# Editing a minibinder against a Eubacteriales multicopper oxidase domain

The target is a multicopper oxidase domain-containing protein from Eubacteriales.

Target sequence: MQLCQYPSQSRIRRFTLEAIQIPIVYNQYGDYDPNGLLYVLEQDSQRIQREALKRFQQTPPQPYEEVRPLVLRVNLGDTVKICFRTPLNRRLSIHAQGLAYDVMTSDGTSTGFNPDSTTDNFIEYTRYANTEGVFLFHDMTDPRSSEEATNIHGLFGTVIVEPPGARWFHMETG

Starting minibinder, 64 residues: SVREIFERDEFLNHLLAMYLKYSKSKDKEDREFAELIERVMIRYGKRNYGISEEEVKEFLRRVS

Here is the predicted structure of the unmutated complex.
């Protein structure tokens, strides 16, 4: 969008996400789902897995605060590119409700079994942050079976679209 | 068998894949992570399947 109220250039915000499997501990009494699923930033993946397993080994298992829905923060006007891999031997995707997207690049497919992670299969999703707000994303590979199963195991997150910094276009720069 | 349990239980299968990835890594932190994973496999296998620690360790030695 080319308005004097906002910078005339859009930014590209890139995130590299993984879906990982971890035990999710629900409460201080150690109730858990050993096959929880979580979206994480790739850069945080090993740390989150390691810390979640440390808490799982406690007696009783304990919750880990970073095992929670992922939040991605972008600015109004950003183009959001999500590079997604599924190191798990299952087909998973990302569907962002309410964010504009290019229909030609909607649902991609991760393929193959990668127990050693020697070959990465990445899917890139492009979304346009043209509306401020909070937008849910979740798995959508098979809406009837995948969404319910994966959401029950914790596989969802949010994109928060915020205005660009403190810019006062018609008050300051007129 | 221990092998069949590790192939059929989704969590143990996942932990095994991670163990194999990190157990022979040149990075000390990765090998320490593999040791944690091993402890999780042992405790979980004992609680849910009655597998002894020795059975898990022997299985891991054979597949590593």
């Amino acid at each position: 969008m080319q308005l004097c109220q906002y910078p005339s250039q859009s930014r590209i915000r890139r995130f590299t996400l993984e879906a990982i499997q971890i035990p999710i501990v629900y409460n201080q009494y150690g109730d858990y789902d050993p096959n929880g699923l979580l979206y994480v930033l790739e850069q945080d993946s090993q740390r989150i897995q390691r810390e979640a397993l440390k808490r799982f080994q406690q007696t009783p298992p304990q919750p880990y605060e970073e095992v929670r829905p992922l939040v991605l923060r972008v600015n109004l006007g950003d183009t959001v590119k999500i590079c997604f891999r599924t190191p798990l031997n299952r087909r998973l995707s990302i569907h962002a409700q309410g964010l504009a997207y290019d229909v030609m690049t909607s649902d991609g497919t991760s393929t193959g079994f990668n127990p050693d992670s020697t070959t990465d299969n990445f899917i890139e999703y492009t979304r346009y942050a043209n509306t401020e707000g909070v937008f849910l994303f979740h798995d959508m590979t098979d809406p009837r079976s995948s969404e319910e199963a994966t959401n029950i195991h914790g596989l969802f997150g949010t994109v928060i679209v915020e205005p660009p910094g403190a810019r006062w276009f018609h008050m300051e720069t007129g | 068998s221990v092998r069949e349990i590790f192939e059929r239980d989704e969590f143990l299968n996942h932990l095994l894949a991670m163990y194999l990835k990190y157990s022979k890594s040149k990075d000390k932190e990765d090998r320490e992570f593999a040791e944690l994973i091993e402890r999780v496999m042992i405790r979980y296998g004992k609680r849910n399947y009655g597998i002894s620690e020795e059975e898990v360790k022997e299985f891991l030695r054979r597949v590593s």

All structures and binding outcomes here are computed, with no affinity measurements behind them.

## Around the target's P34, F56 and Q57

The first step, Y44G, is predicted to be very harmful. In the starting design, Y44 on the binder's helix 3 rests against the target's P34 and F56. With glycine there, no reliable bound arrangement emerges, probably because the nonpolar contact is gone and glycine also tends to loosen a helix.

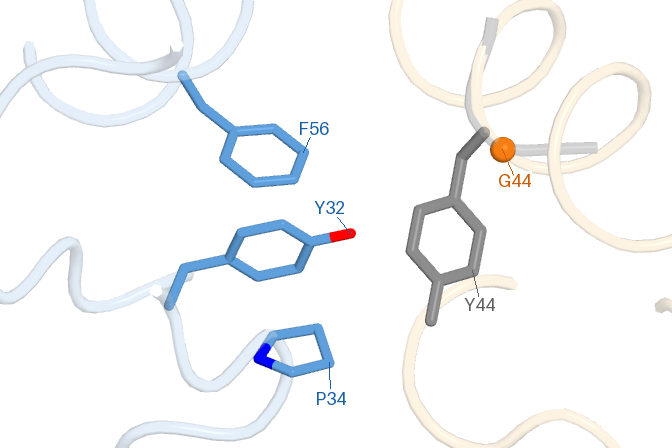
Y44G overlaid on the earlier pose near target Y32, P34 and F56, with the old side chain gray, the new one orange and target residues blue. These views use one predicted model apiece and draw its polar contacts as dashes; the discussion ignores those that don't recur across predictions.

R39W, also on helix 3, sharply reduces predicted binding. The arginine's main chain hydrogen-bonds to the target's Q57, whereas the tryptophan variant cannot be placed with confidence. A backbone bond needs no particular side chain, so the contacts alone do not explain the loss.

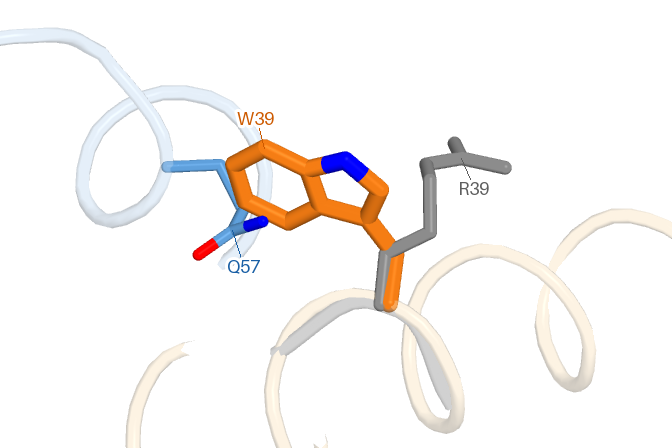
R39W superposed on the earlier pose, beside target Q57.

With F11Y, on helix 2, predicted affinity is far lower. F11 nestles among the target's P23, P34 and F56 and makes a main-chain hydrogen bond to target N35. Tyrosine adds only a hydroxyl, yet the complex becomes uncertain. Perhaps that polar tip finds no partner in these nonpolar surroundings.

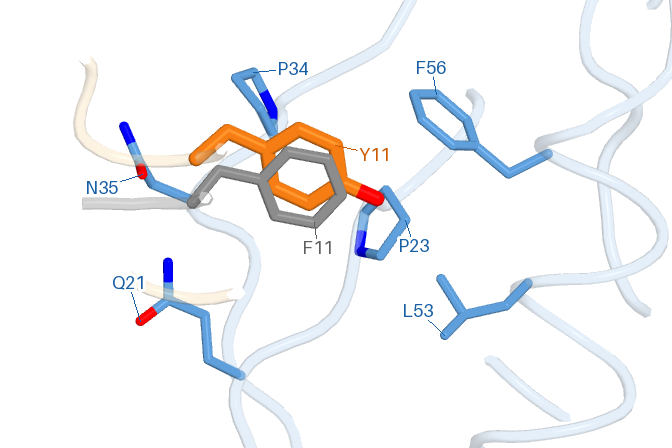
F11Y among target Q21, P23, P34, N35, L53 and F56.

## Facing the target's helix

E32Q is predicted to diminish binding severely. The binder's E32, on helix 3, has no consistent contact with the target, and the glutamine variant yields no dependable pose. The charge might matter within the binder, but the interface offers no explanation.

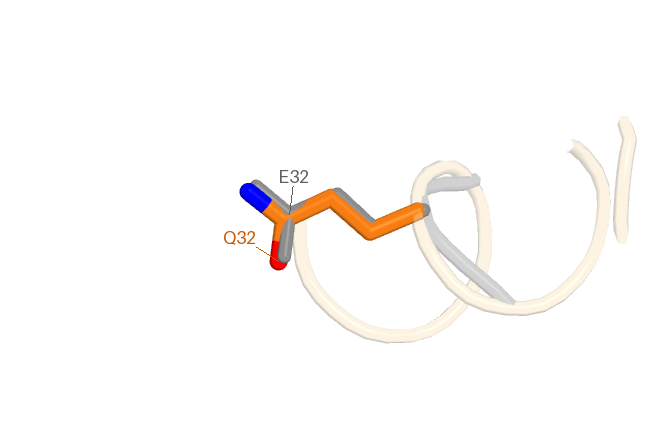
E32Q overlaid on the earlier pose, with no target residue near enough to draw.

The L15I variant is predicted to bind much more weakly. L15 reaches from helix 2 to the target's L53, and with isoleucine the docking is unresolved. The two side chains are equally large and similarly greasy, which points to shape: isoleucine branches next to the backbone and may fit this helix poorly.

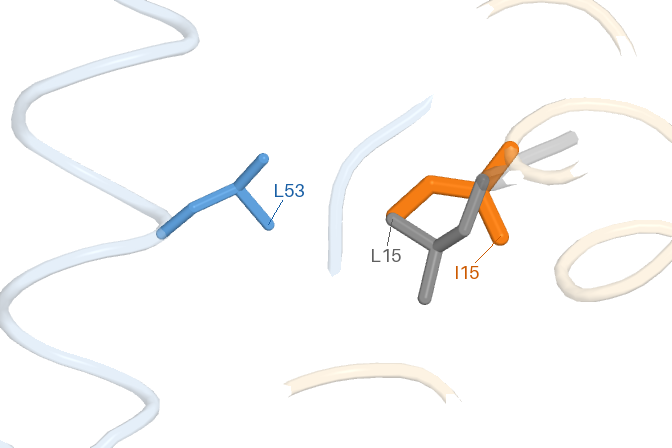
L15I beside target L53.

L36R leaves predicted binding about unchanged. L36, on helix 3, lies against the target's L53 and K54. Arginine keeps both contacts, presumably through its hydrocarbon stem, and adds a hydrogen bond to target Q57. Elsewhere, the binder's L15, Y22 and E29 let go of target L53, Q46 and R50, respectively, which may offset the gain. Leucine stays.

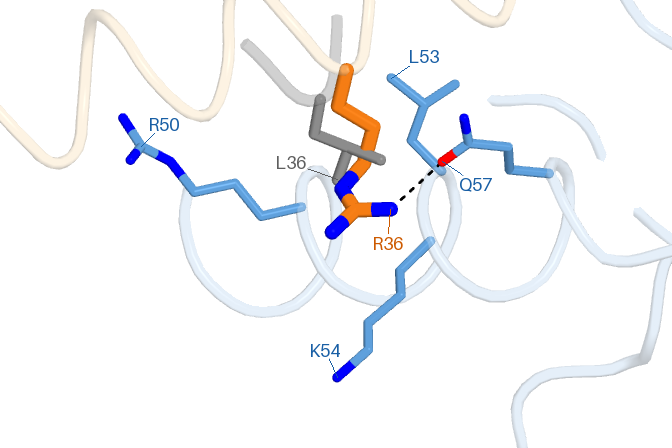
L36R with target R50, L53, K54 and Q57.

## The target's loops and the strand at Q21

Predicted binding falls steeply with Y44I. Isoleucine replaces the ring that covers the target's P34 and F56, and no convincing complex results. Taken with the glycine variant, this suggests that the patch needs the reach or flat face of an aromatic ring, beyond simple hydrophobicity.

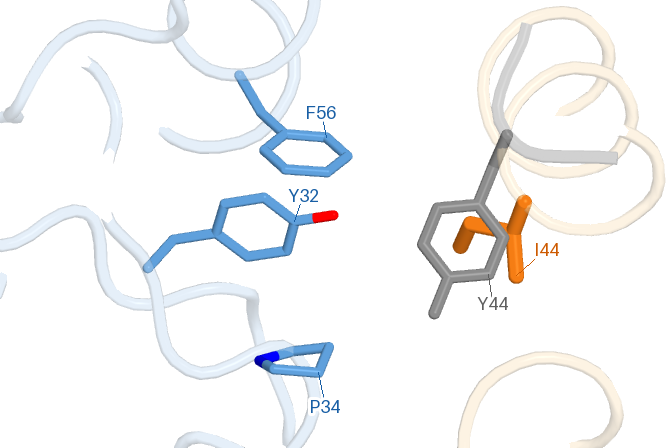
Y44I next to target Y32, P34 and F56.

H14Y is predicted to boost binding. On helix 2, H14 leans on the target's Q21 and hydrogen-bonds to its backbone. Tyrosine gives up that bond but still touches Q21, reaches target L88 and hydrogen-bonds to target Q49. The longer side chain seems to tie together a strand, a loop and a helix of the target. Meanwhile, the binder's D30 replaces its Y22 as the hydrogen-bond partner of target Q46. This design becomes the running best.

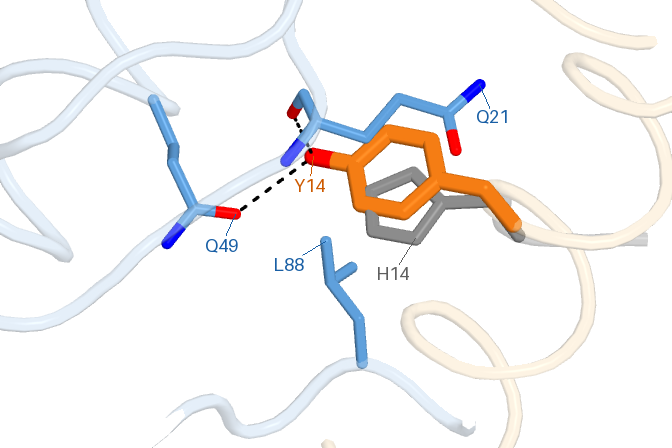
H14Y among target Q21, Q49 and L88.

Made on that design, N48F is predicted to be strongly harmful. N48, on helix 3, only grazes the target's Y32. A phenylalanine might in principle stack with that ring, but the variant has no trustworthy pose, and so light an original contact says little about why.

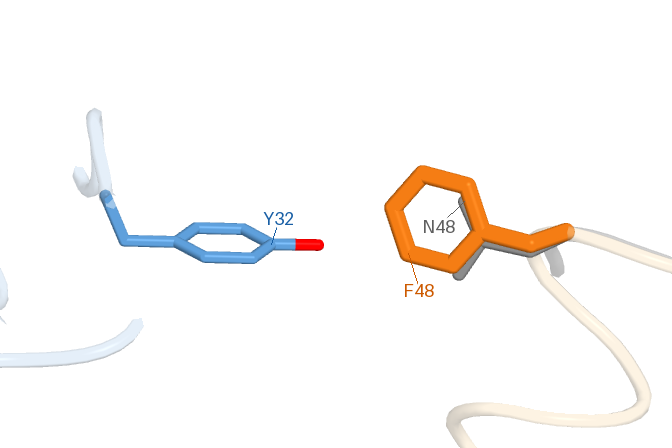
N48F superposed on the earlier pose, near target Y32.

E10Q is predicted to be harmless, though no real help. In the starting design, E10 on helix 2 forms a salt bridge with the target's R90, but in the running best it merely brushes target Q21 and N35. Glutamine settles against N35, and the binder's L36 picks up target R50. With the salt bridge already absent, the charge appears dispensable. The edit is not kept.

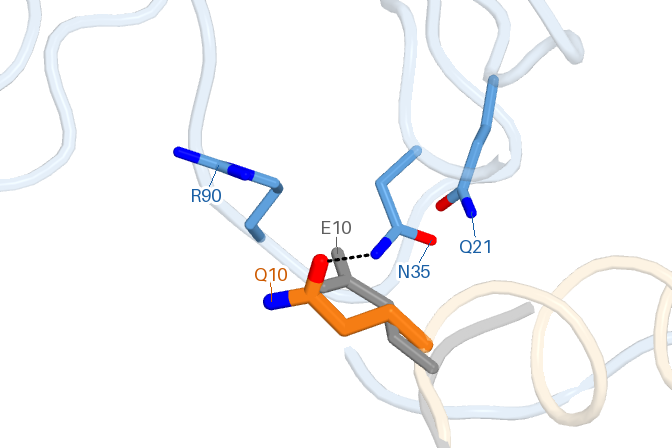
E10Q with target Q21, N35 and R90.

Y44W lowers predicted affinity. Tryptophan retains the tyrosine's contacts with target P34 and F56 and extends to target Y32, while the binder's L36 again meets target R50. However, the binder's R43 loses its hydrogen bond to the backbone of target Q58, and its K21 ends up near the similarly charged target R85. An aromatic ring does less damage here than glycine or isoleucine, but this larger one may disturb its neighbours.

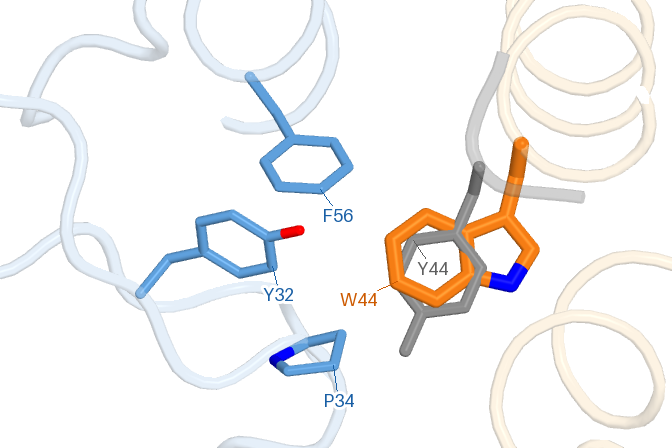
Y44W against target Y32, P34 and F56.

With F11W, predicted binding is improved. Tryptophan holds on to the target's P23, P34 and F56 and spreads to its Q21 and L53, although the main-chain bond to target N35 goes. The site evidently has room, so tyrosine's trouble here was more likely its hydroxyl than its size.

The surroundings adjust too. The binder's F33 leaves target L53, its Y44 leaves target F56, and its R43 drops a hydrogen bond to target T59. Binder L36 gains target R50, and binder K21 approaches target R85. The running best now carries both H14Y and F11W.

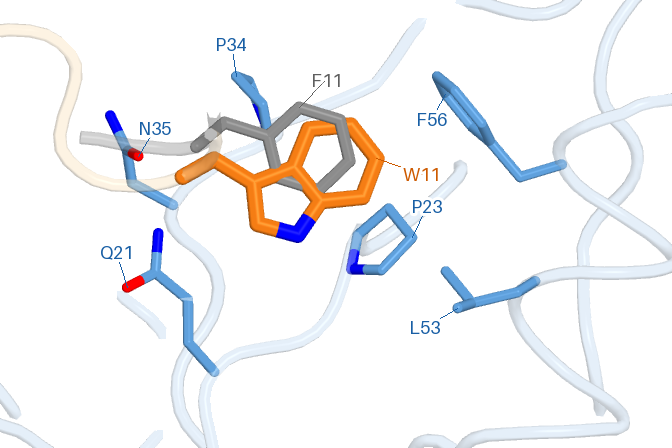
F11W among target Q21, P23, P34, N35, L53 and F56.

## Along the target's helix, from Q57 to Q46

R39K makes no appreciable difference to predicted affinity. The main-chain hydrogen bond to target Q57 fades to a glancing contact, while the binder's Y14 gains target I20 and its Y44 loses target Y32. Since lysine serves and tryptophan does not, a flexible, positively charged side chain may matter more than that bond. Arginine is retained.

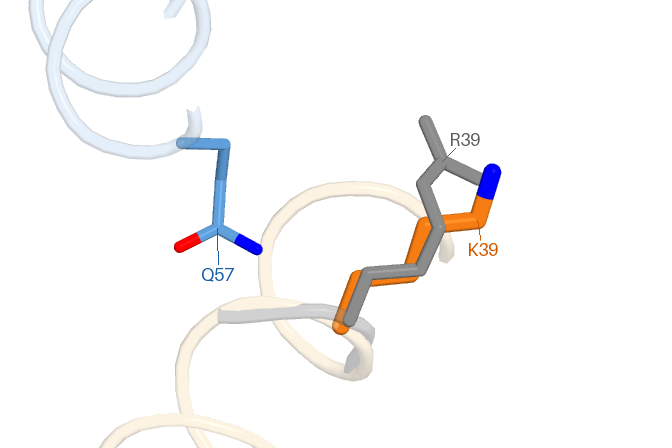
R39K beside target Q57.

L36T is predicted to bind far more weakly. Leucine now spans the target's R50, L53 and K54, whereas the shorter threonine reaches only L53. The binder's W11 also comes away from target P34 and F56. New links form from binder Y22, D30 and F33 to target Q46, R50 and L53, respectively, but apparently cannot make up for the lost packing.

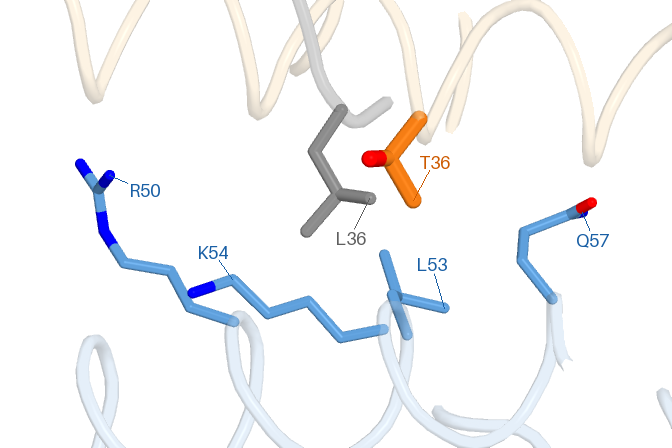
L36T with target R50, L53, K54 and Q57.

For Y22W, predicted binding is greatly reduced. Y22, on helix 2, makes only marginal contact with the target's Q46, and the same is true of tryptophan. The contacts leave this large loss unexplained.

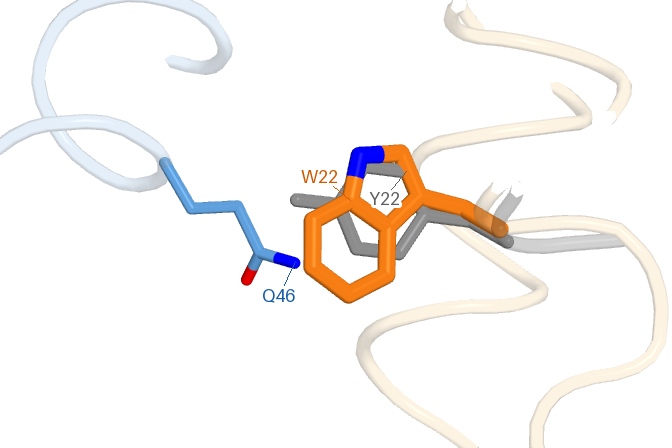
Y22W near target Q46.

## Around the target's Q49, R50 and L88

Y14F is predicted to diminish binding drastically. The tyrosine lies on target Q21 and L88 and hydrogen-bonds to target Q49, while the phenylalanine variant finds no well-defined position on the target. Only the hydroxyl has been removed, which argues that the bond to Q49 is an important part of what tyrosine contributes.

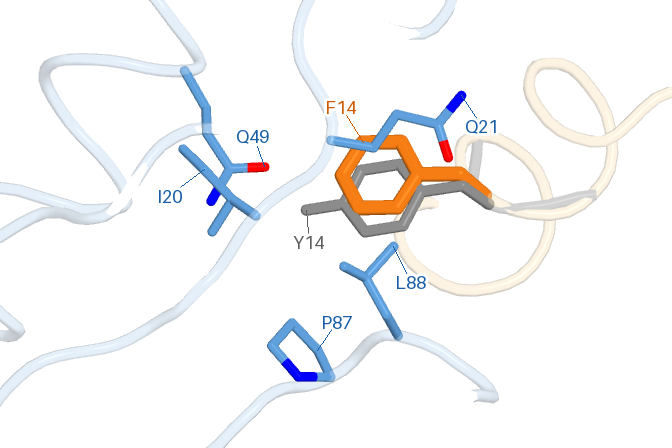
Y14F overlaid on the earlier pose, among target I20, Q21, Q49, P87 and L88.

Predicted affinity is lower with L36E. Glutamate forms a salt bridge with the target's R50 but gives up leucine's packing across R50, L53 and K54, and the binder's R39 loses its bond to target Q57. Leucine and arginine both lie along this stretch of target helix, whereas threonine and glutamate cover less of it. Nonpolar coverage therefore seems to count for more than a matching charge.

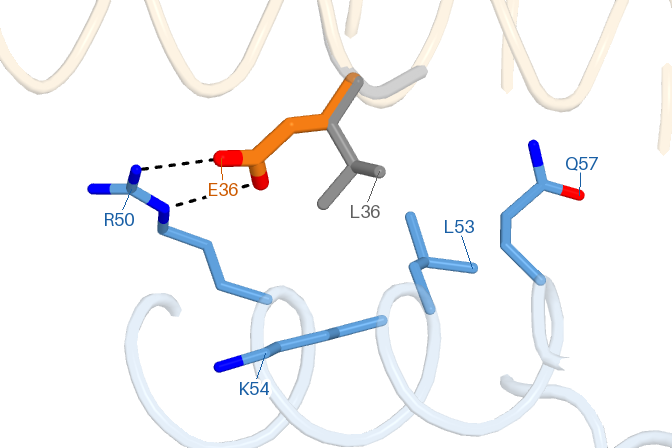
L36E with target R50, L53, K54 and Q57.

Y14R is predicted to be highly harmful. Arginine still touches the target's L88 but loses Q21 and the hydrogen bond to Q49. At the other end of the interface, the binder's Y44 separates from target Y32 and P34, while its R43 and R47 make new hydrogen bonds to the backbone of target F56 and to target Y32, respectively. A flexible polar chain apparently cannot replace a rigid ring that also hydrogen-bonds.

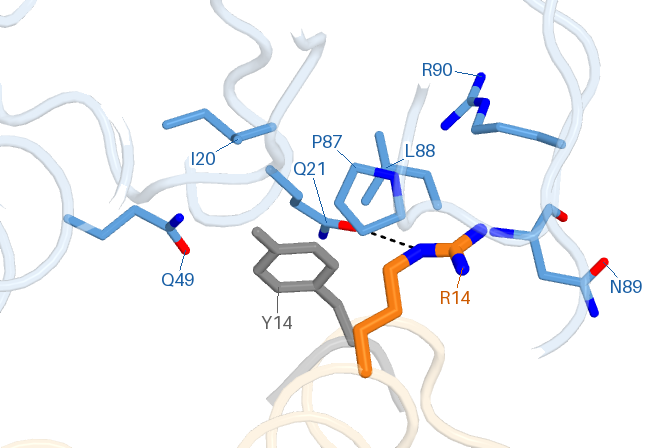
Y14R among target I20, Q21, Q49, P87, L88, N89 and R90.

## The assembled interface

The best design overall combines H14Y and F11W. It is predicted to bind more tightly than the starting design, and its interface is modelled with confidence.

Final sequence: SVREIFERDEWLNYLLAMYLKYSKSKDKEDREFAELIERVMIRYGKRNYGISEEEVKEFLRRVS

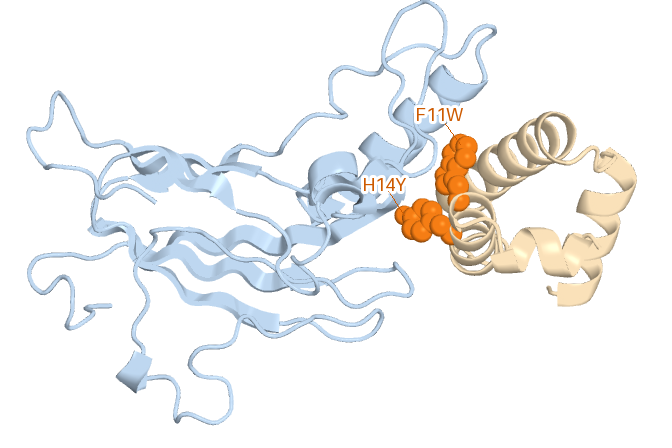
The whole final complex, with the target pale blue, the binder pale orange and the side chains that differ from the start as orange spheres.

## What this target wants from a binder

The predictions favor three aromatic anchors on the binder. Position 11 does best with tryptophan, a broad ring that covers target Q21, P23, P34, L53 and F56. Position 14 favors tyrosine, with its ring on target Q21 and L88 and its hydroxyl available to target Q49. Position 44 also favors tyrosine, beside target Y32 and P34.

Binder position 36 needs a side chain that lies along the target helix near L53 and K54. Leucine does this, and arginine is tolerated in the starting design. Position 39 accepts arginine or lysine, and position 10 glutamate or glutamine. The binder's F33 and V40 add packing along the same target helix, and its E29, D30 and R43 supply hydrogen bonds, but none of these is tested by an edit.

In the binder, the predictions argue against tyrosine at 11, phenylalanine or arginine at 14, threonine or glutamate at 36, and glycine, isoleucine or tryptophan at 44. They also disfavor bulky rings at 22, 39 and 48, and even the conservative L15I and E32Q. A residue that scarcely meets the target is therefore not necessarily free to change. The computed gains come from enlarging rings already in the interface so that they reach more of the target, with a hydroxyl only where it has a partner.